The target is a DUF6318 family protein from Dermacoccus, possibly a single domain of it. The binder, a nanobody, sits against a set of target strands and the helical surface nearby.

Target sequence: MAPSDMSRIASGNGSTSTSKGTKSSAVSTSLSAPADRFAIPEAAKAHTHEGAKAFVKFYWQTLNALDRAPQEGVLPRFGASDCESCRLQEKAGKKLVAEGARIESKNARYSNFQVRKDSTPDSVIVTFVQEDDGSTRIEANGARKVLPPVNLAVAARADWNGAEWKLGASGADERP

Starting nanobody: EVQLVESGGGLVQAGGSLRLSCVASGITISGKSMAWYRQPPGNERDWVATIFGGSTDYADSVKGRFTVSRDNAKNTLYLQMNSLEPEDTATYYCWDPFLFIWGQGTLVTVSS

The predicted pose of the binder on its target:
Amino acid sequence: MAPSDMSRIASGNGSTSTSKGTKSSAVSTSLSAPADRFAIPEAAKAHTHEGAKAFVKFYWQTLNALDRAPQEGVLPRFGASDCESCRLQEKAGKKLVAEGARIESKNARYSNFQVRKDSTPDSVIVTFVQEDDGSTRIEANGARKVLPPVNLAVAARADWNGAEWKLGASGADERP
Amino acid sequence: EVQLVESGGGLVQAGGSLRLSCVASGITISGKSMAWYRQPPGNERDWVATIFGGSTDYADSVKGRFTVSRDNAKNTLYLQMNSLEPEDTATYYCWDPFLFIWGQGTLVTVSS
């Protein structure tokens, strides 16, 4: 697996820069941007386990979309300020933008969303399965490189900041 | 109980080498994502290196000098650190990103 690919780094071997613990208190941005293609779905806005699952699914769908059409500054909207996996994912996305490259996954899918029992109401650890049937990295000059299928067990921590979910950490293991 | 225990830290002169170990118990680390992080004095924890399946990746500041590896028979993750610089001074942590478990850390001090 190529660690520089955003969706494959998406599980990021996450870290928290936990010494600062700062949670974003940002209220949603103005509704003056109705064409926002990365809007948090209504299901992901509830302060519940189901809302946390929906938010995590949204986050991974966003990673896949950003691999396909790289854009800086999107992931930071959904990550806590101390989310190292989020920083690494944004760094990988910035590299795709700078190189004019993108990644098209085949049949990306996310399943088996569970809440881990060590969750709290404000810090929900969601596990799920991330799969695809391979990917193609496409360079700016049109050159193509085929990447192997992905089959990952993912753990993601969604943190509630008083108004919305933010991704706080994530990691992945290869499934057999 | 799952535990990660780092060792191998110490005082070393610039240009020297150290090998850090992270012994895992309660889990088998073969094939898992595992990572090394470091926290310089008074600073945030920074990513150093990751091993994931057969692949490795490194922070730019350590690429070419550090090597992450594992010994499945000993259930141990390693960080070989060569050409050490004073800026490498930090507490080094082993991280299991799926279980969200840190080790206790091992201090590396690189003197000029």
């Amino acid at each position: 697996m190529a660690p520089s690919d955003m969706s494959r780094i998406a599980s990021g071997n996450g870290s928290t820069s936990t010494s600062k613990g700062t949670k974003s208190s940002a209220v949603s941005t103005s509704l003056s941007a109705p064409a926002d293609r990365f809007a948090i779905p209504e299901a992901a806005k509830a302060h519940t386990h189901e809302g946390a699952k929906a938010f995590v699914k949204f986050y991974w769908q966003t990673l896949n979309a950003l691999d396909r059409a790289p854009q800086e500054g999107v992931l930071p909207r959904f990550g806590a300020s101390d989310c190292e996996s989020c920083r690494l994912q944004e760094k990988a996305g910035k590299k795709l933008v700078a190189e004019g490259a993108r990644i098209e996954s085949k049949n990306a899918r996310y399943s088996n969303f569970q809440v881990r029992k060590d969750s709290t109401p404000d810090s929900v650890i969601v596990t799920f399965v991330q799969e695809d049937d391979g990917s193609t990295r496409i360079e700016a000059n049109g050159a193509r490189k085929v990447l192997p299928p992905v089959n990952l067990a993912v753990a993601a921590r969604a943190d509630w900041n008083g108004a919305e979910w933010k991704l706080g950490a994530s990691g992945a293991d290869e499934r057999p | 109980e799952v535990q990660l225990v780092e060792s191998g830290g110490g005082l070393v002169q610039a240009g020297g080498s150290l090998r850090l170990s992270c012994v895992a118990s309660g889990i088998t680390i073969s094939g898992k994502s595992m990572a090394w992080y470091r926290q310089p004095p008074g600073n945030e924890r920074d990513w150093v290196a990751t091993i994931f399946g057969g692949s490795t990746d490194y922070a730019d500041s350590v690429k070419g000098r550090f090597t992450v590896s594992r010994d499945n028979a000993k259930n141990t993750l390693y960080l070989q650190m060569n050409s050490l610089e004073p800026e490498d001074t930090a507490t080094y942590y082993c991280w299991d990103p799926f279980l969200f478990i840190w080790g206790q850390g091992t201090l590396v001090t690189v003197s000029s």

The nanobody's third binding loop, CDR3, begins against target residues Ala153 to Arg157 and Ala169 to Asp173. All structures and changes in binding here are computed, not measured. Each mutant is made from the baseline, the best design so far, and its mutations are kept only if it becomes the new baseline.

## Mutant 1

How does binding compare with the baseline when histidine stands in place of both Ala35 and Phe52, and valine in place of Asp57?

It is predicted to be far weaker, and no reliable binding position emerges. The original residues make little or no target contact, so lost contacts do not explain the drop.

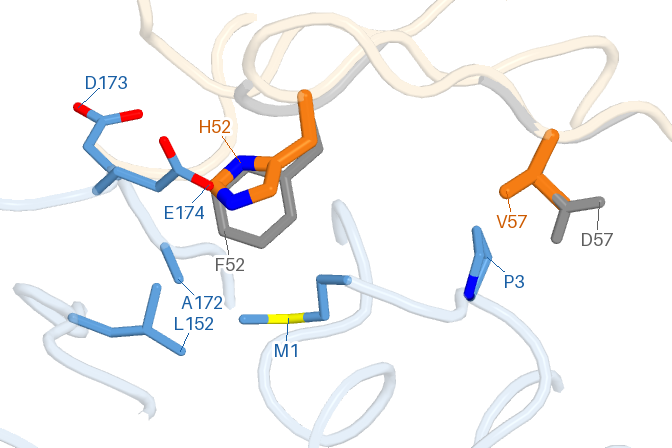
Positions 52 and 57 mutated to histidine and valine, overlaid on the baseline pose, with old side chains gray, new ones orange, and target residues including Pro3 and Leu152 blue. These views use one predicted model apiece and draw its polar contacts as dashes; some don't hold up in repeat predictions, and the text doesn't count them.

## Mutant 2

Does the nanobody hold on more tightly with glutamine in place of Lys32, threonine in place of Phe52 and asparagine in place of Phe98?

Seemingly not; its predicted grip loosens greatly, and its placement is uncertain. In the baseline, Lys32 forms a salt bridge with target Asp173, and Phe98 covers target Ala153 to Ala155. Removing that charge or that ring could be costly.

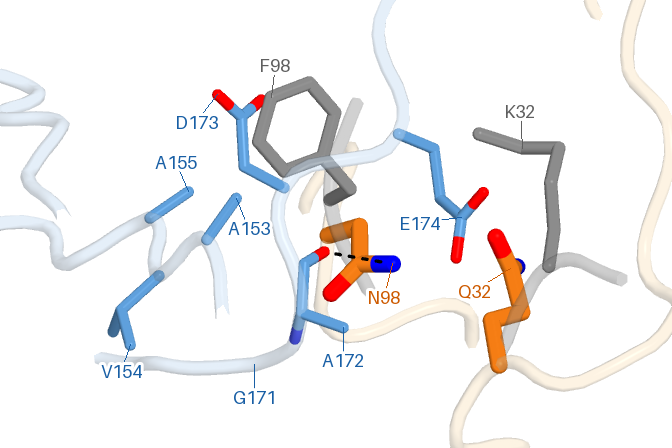
The Asn98 and Gln32 mutations, with target Val154 and Asp173.

## Mutant 3

What's the verdict on valine in place of Pro97 and lysine in place of Leu99?

Unfavourable, with much weaker predicted binding and no dependable pose. Pro97 normally rests on target Gly171, while Leu99 has a backbone hydrogen bond to target Arg116. Losing proline may loosen the loop, and lysine may repel that arginine.

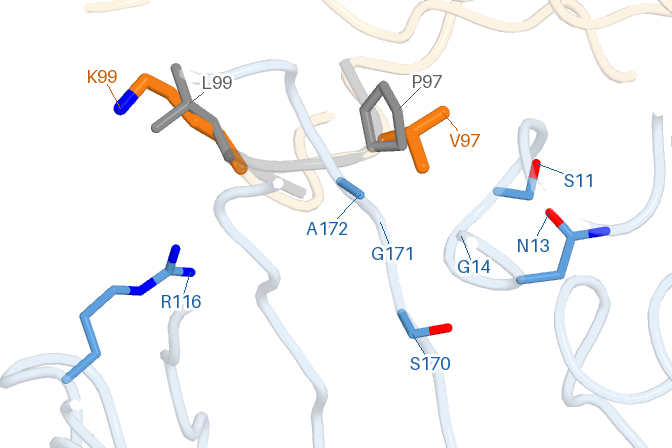
The Val97 and Lys99 mutations, with target Arg116 and Gly171.

## Mutant 4

Would alanine in place of Pro97 and tyrosine in place of Phe100 make a stronger or weaker candidate?

Much weaker, the prediction suggests, with no clear docking position. Baseline Phe100 lies against target Ala155 to Arg157, Ala169 and Ser170. Tyrosine's hydroxyl may fit poorly there, though the missing proline could equally matter.

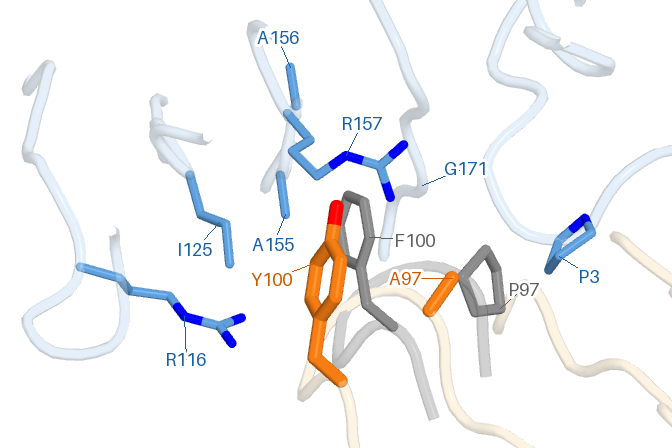
The Tyr100 and Ala97 mutations, with target Ala155, Arg157 and Gly171.

## Mutant 5

How does the nanobody bind with phenylalanine in place of Ser33, asparagine in place of Gly53 and threonine in place of Pro97?

It is expected to bind more weakly than the baseline. The pose shifts: Phe33 reaches target Met6 and Ile9 but lacks serine's backbone hydrogen bond to target Asp173. Thr97 only grazes target Gly171, and position 53 stays peripheral. The new contacts apparently fail to compensate.

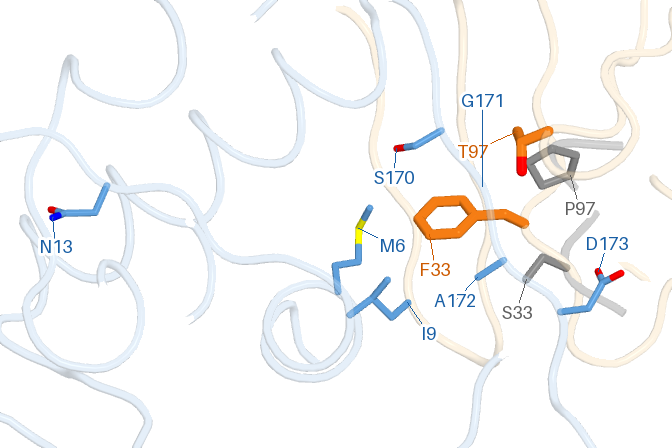
The Phe33 and Thr97 mutations, with target Met6, Ile9 and Gly171.

## Mutant 6

Do tyrosine in place of Ser55 and leucine in place of Phe98 tighten the hold?

Seemingly not; the modelled grip loosens. Tyr55 gains target Ser15, but the smaller Leu98 gives up packing against target Ala153 and Ala172. As the binder shifts, Leu99 also loses its hydrogen bond to target Arg116.

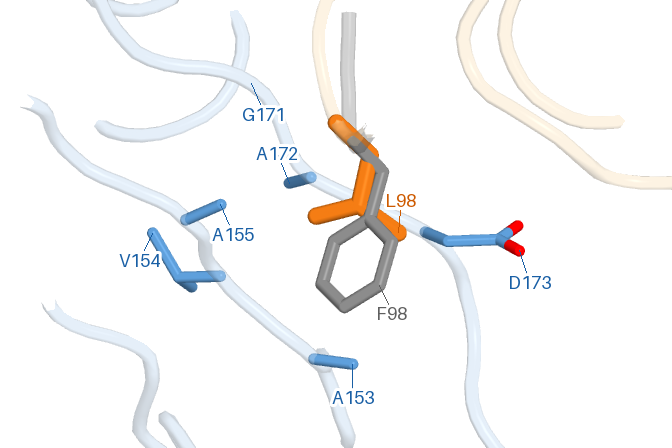
The Leu98 mutation, with target Ala153, Val154 and Ala172.

## Mutant 7

What's the verdict on arginine in place of Phe52 and tryptophan in place of Phe100?

Unfavourable: computed binding falls sharply, leaving no trustworthy pose. Tryptophan may be too bulky for Phe100's spot beside target Ala156 and Ala169, but its effect cannot be separated from arginine's.

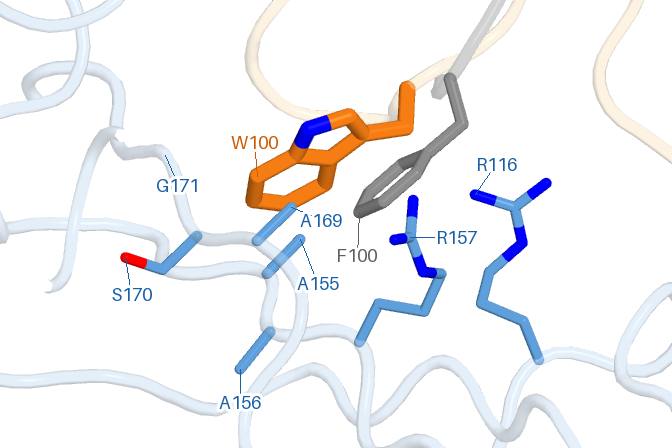
The Trp100 mutation, with target Ala156, Arg157 and Ala169.

## Mutant 8

Is the candidate stronger or weaker with leucine in place of Ser33, serine in place of Phe52 and phenylalanine in place of Leu99?

Weaker, by prediction. Ser52 gains a hydrogen bond to target Glu174, but positions 33 and 99 lose theirs to target Ala172 and Arg116. The shifted nanobody framework trades packing against target Glu84 and Leu88 for a salt bridge with target Arg87.

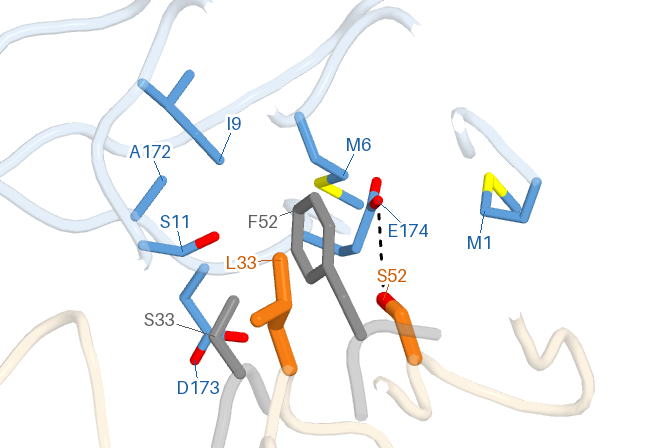
The Leu33 and Ser52 mutations, with target Ala172 to Glu174.

## Mutant 9

How does binding change with isoleucine in place of Ser33 and leucine in place of Phe98?

It is predicted to weaken greatly, and the arrangement is unresolved. Isoleucine lacks serine's hydroxyl for bonding to the backbone of target Ala172, and leucine probably covers the strands less fully than phenylalanine.

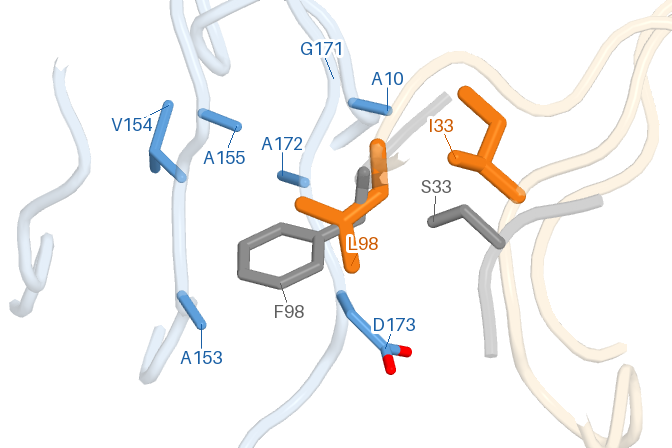
The Leu98 and Ile33 mutations, with target Val154 and Ala172.

## Mutant 10

Does the nanobody hold on more tightly with histidine in place of Lys32 and asparagine in place of Leu99?

Seemingly yes, by a large predicted margin, and this becomes the baseline. His32 replaces the salt bridge to target Asp173 with a hydrogen bond and packing, while Asn99 keeps the backbone bond to target Arg116.

The pose shifts, so binder Gly31 and Ser33 pair backbone to backbone with target Glu174 and Ala172, and binder Phe52 settles against that alanine. This strand-like pairing may explain the gain, though neither mutation is tested alone.

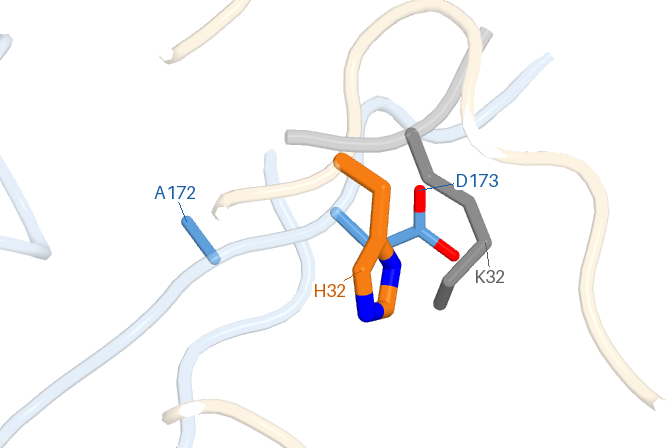
The His32 mutation, with target Ala172 and Asp173.

## Mutant 11

What's the verdict on asparagine in place of Asp57 and isoleucine in place of Pro97?

Favourable: predicted binding improves, and both mutations join the baseline. Asn57 stays against target Leu88 but drops aspartate's salt bridge to target Lys91, which therefore seems dispensable. Ile97 covers target Gly171 as proline does, and binder Trp95 gains contact with target Ala169.

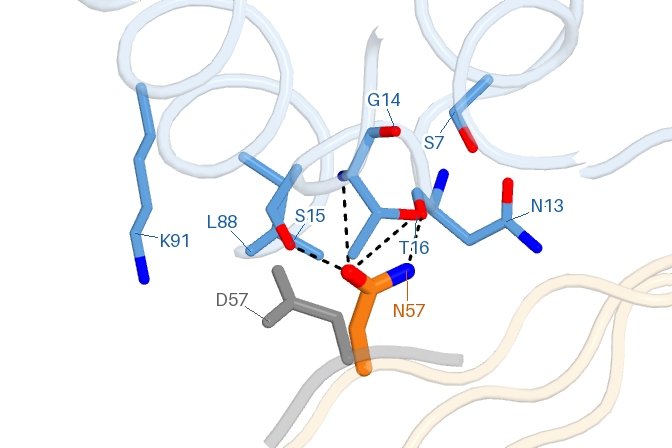
The Asn57 mutation, with target Leu88 and Lys91.

## Mutant 12

Would leucine in place of Phe98 and tyrosine in place of Asn99 make a stronger or weaker candidate?

Far weaker, as modelled, with no convincing pose. Leucine may underfill Phe98's broad patch across both target strands, and tyrosine may disturb the backbone bond to target Arg116.

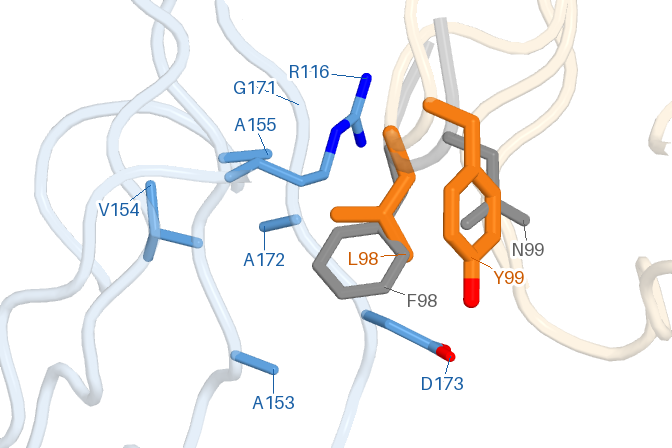
The Leu98 and Tyr99 mutations, with target Arg116, Val154 and Ala172.

## Mutant 13

How does the nanobody bind with arginine in place of Thr50 and glutamate in place of Phe52?

It is predicted to bind far more weakly, in a different pose. Arg50 reaches target Asp118 and Ser123, and Glu52 pairs with target Arg157. These polar contacts apparently cannot replace the arrangement in which Phe52 lies against target Leu152, Ala172 and Glu174.

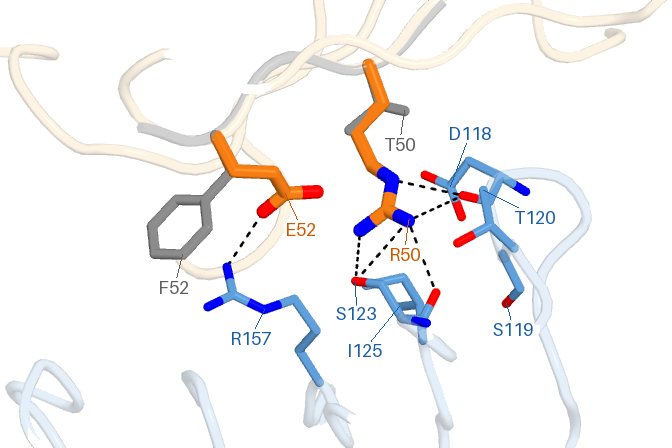
The Glu52 and Arg50 mutations, with target Asp118, Ser123 and Arg157, and the old binder overlaid on the new pose.

## Mutant 14

Is the hold tighter with serine in place of Gly54, proline in place of Ile97 and methionine in place of Phe100?

Seemingly yes; predicted binding improves, making this the baseline. Ser54 has no lasting target contact, and the restored Pro97 still meets target Gly171. Met100 keeps target Ile125, Ala156, Arg157 and Ala169 but loses Ala155, and binder Trp95 leaves target Ala169. Flexible methionine may fit more comfortably, but the contacts alone do not explain the gain.

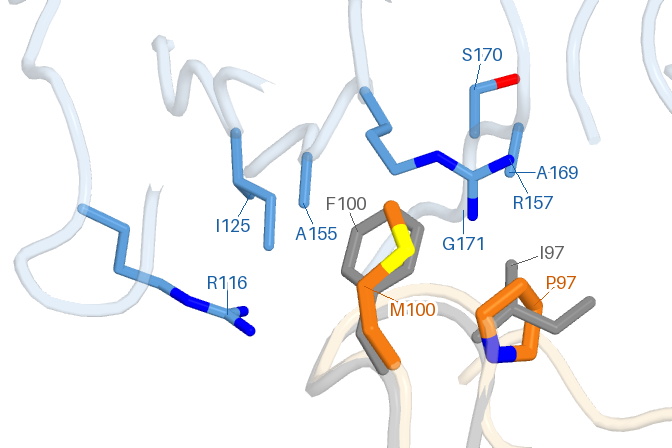
The Met100 and Pro97 mutations, with target Ile125, Arg157 and Gly171.

## Mutant 15

What's the verdict on asparagine in place of Phe52 and methionine in place of Phe98?

Unfavourable, with far weaker expected binding. Asn52 loses the ring's packing, and Met98 no longer covers target Val154, Ala155 or Gly171. Binder Gly31 and His32 lose their hydrogen bonds as the pose shifts, suggesting that one or both rings help seat their loop.

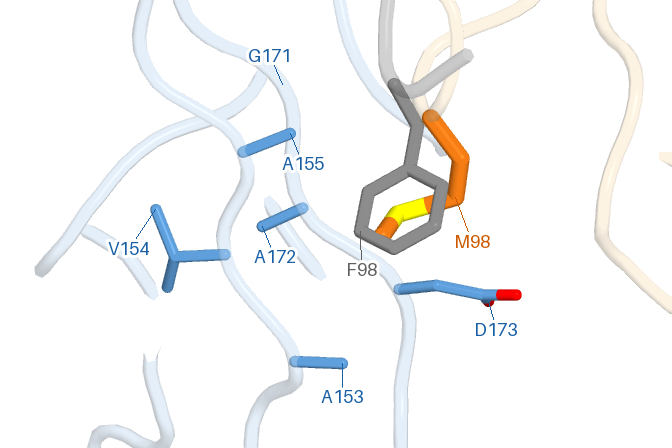
The Met98 mutation, with target Val154, Ala155 and Gly171.

## Mutant 16

Is the candidate stronger or weaker with isoleucine in place of both Thr28 and Phe52, and aspartate in place of Asn57?

Much weaker, the prediction indicates. In a shifted pose, Ile52 meets target Met6 and Ile9 but leaves Leu152, Ala172 and Glu174. Asp57 slips off target Leu88, and Ile28 makes no stable contact. Hydrophobicity alone may not suffice at position 52.

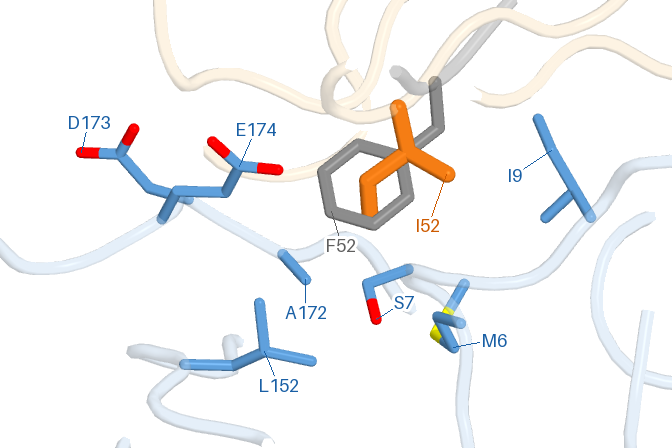
The Ile52 mutation, with target Met6, Ile9 and Leu152.

## Mutant 17

How does binding change with arginine in place of Gly31, and valine in place of both Ser54 and Met100?

It is computed to be far weaker. Arg31 preserves the backbone bond to target Glu174, and position 54 remains out of steady contact. Val100 retains only target Ile125, so it may be too short. Binder Ser33 also parts from target Gly171.

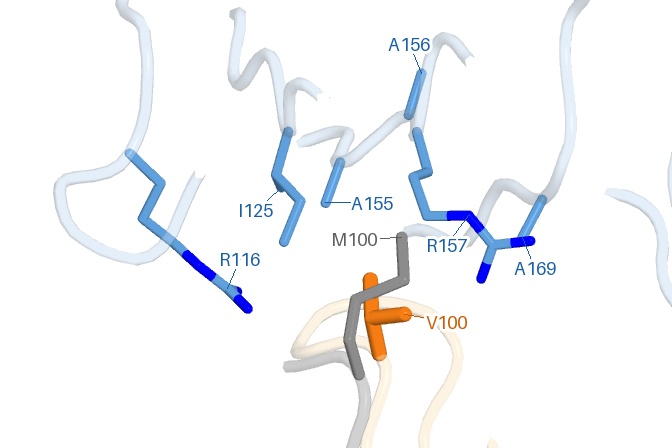
The Val100 mutation, with target Ile125, Arg157 and Ala169.

## What the target wants

Mutant 14 is the best design, predicted to bind far better than the start. It carries His32, Ser54, Asn57, Asn99 and Met100.

Final sequence: EVQLVESGGGLVQAGGSLRLSCVASGITISGHSMAWYRQPPGNERDWVATIFGSSTNYADSVKGRFTVSRDNAKNTLYLQMNSLEPEDTATYYCWDPFNMIWGQGTLVTVSS

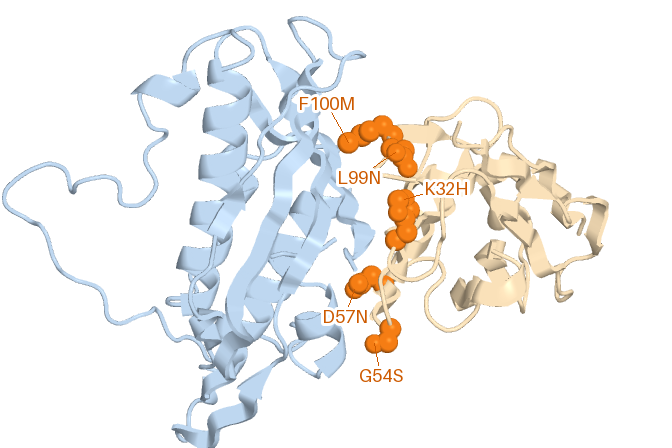
The final complex, with the target pale blue, the binder pale orange and side chains that differ from the start as orange spheres.

The predictions favor a binder that pairs with the target's backbone and covers its strands with nonpolar side chains. Binder Gly31 and a small, polar Ser33 bond to target Glu174 and Ala172, while His32 both hydrogen-bonds to and leans on target Asp173. Phenylalanine suits binder positions 52 and 98, probably because flat rings spread well over this alanine-rich surface. Binder Asn99 holds target Arg116 through a backbone bond, position 97 accepts proline or isoleucine, and position 100 suits a long, flexible methionine. Binder Trp47 and a neutral Asn57 cover target Leu88.

The predictions disfavor mutants that replace either of those phenylalanines, enlarge Ser33, or put valine, tyrosine or tryptophan at position 100. Because mutations always come in groups here, each single-position preference remains an inference.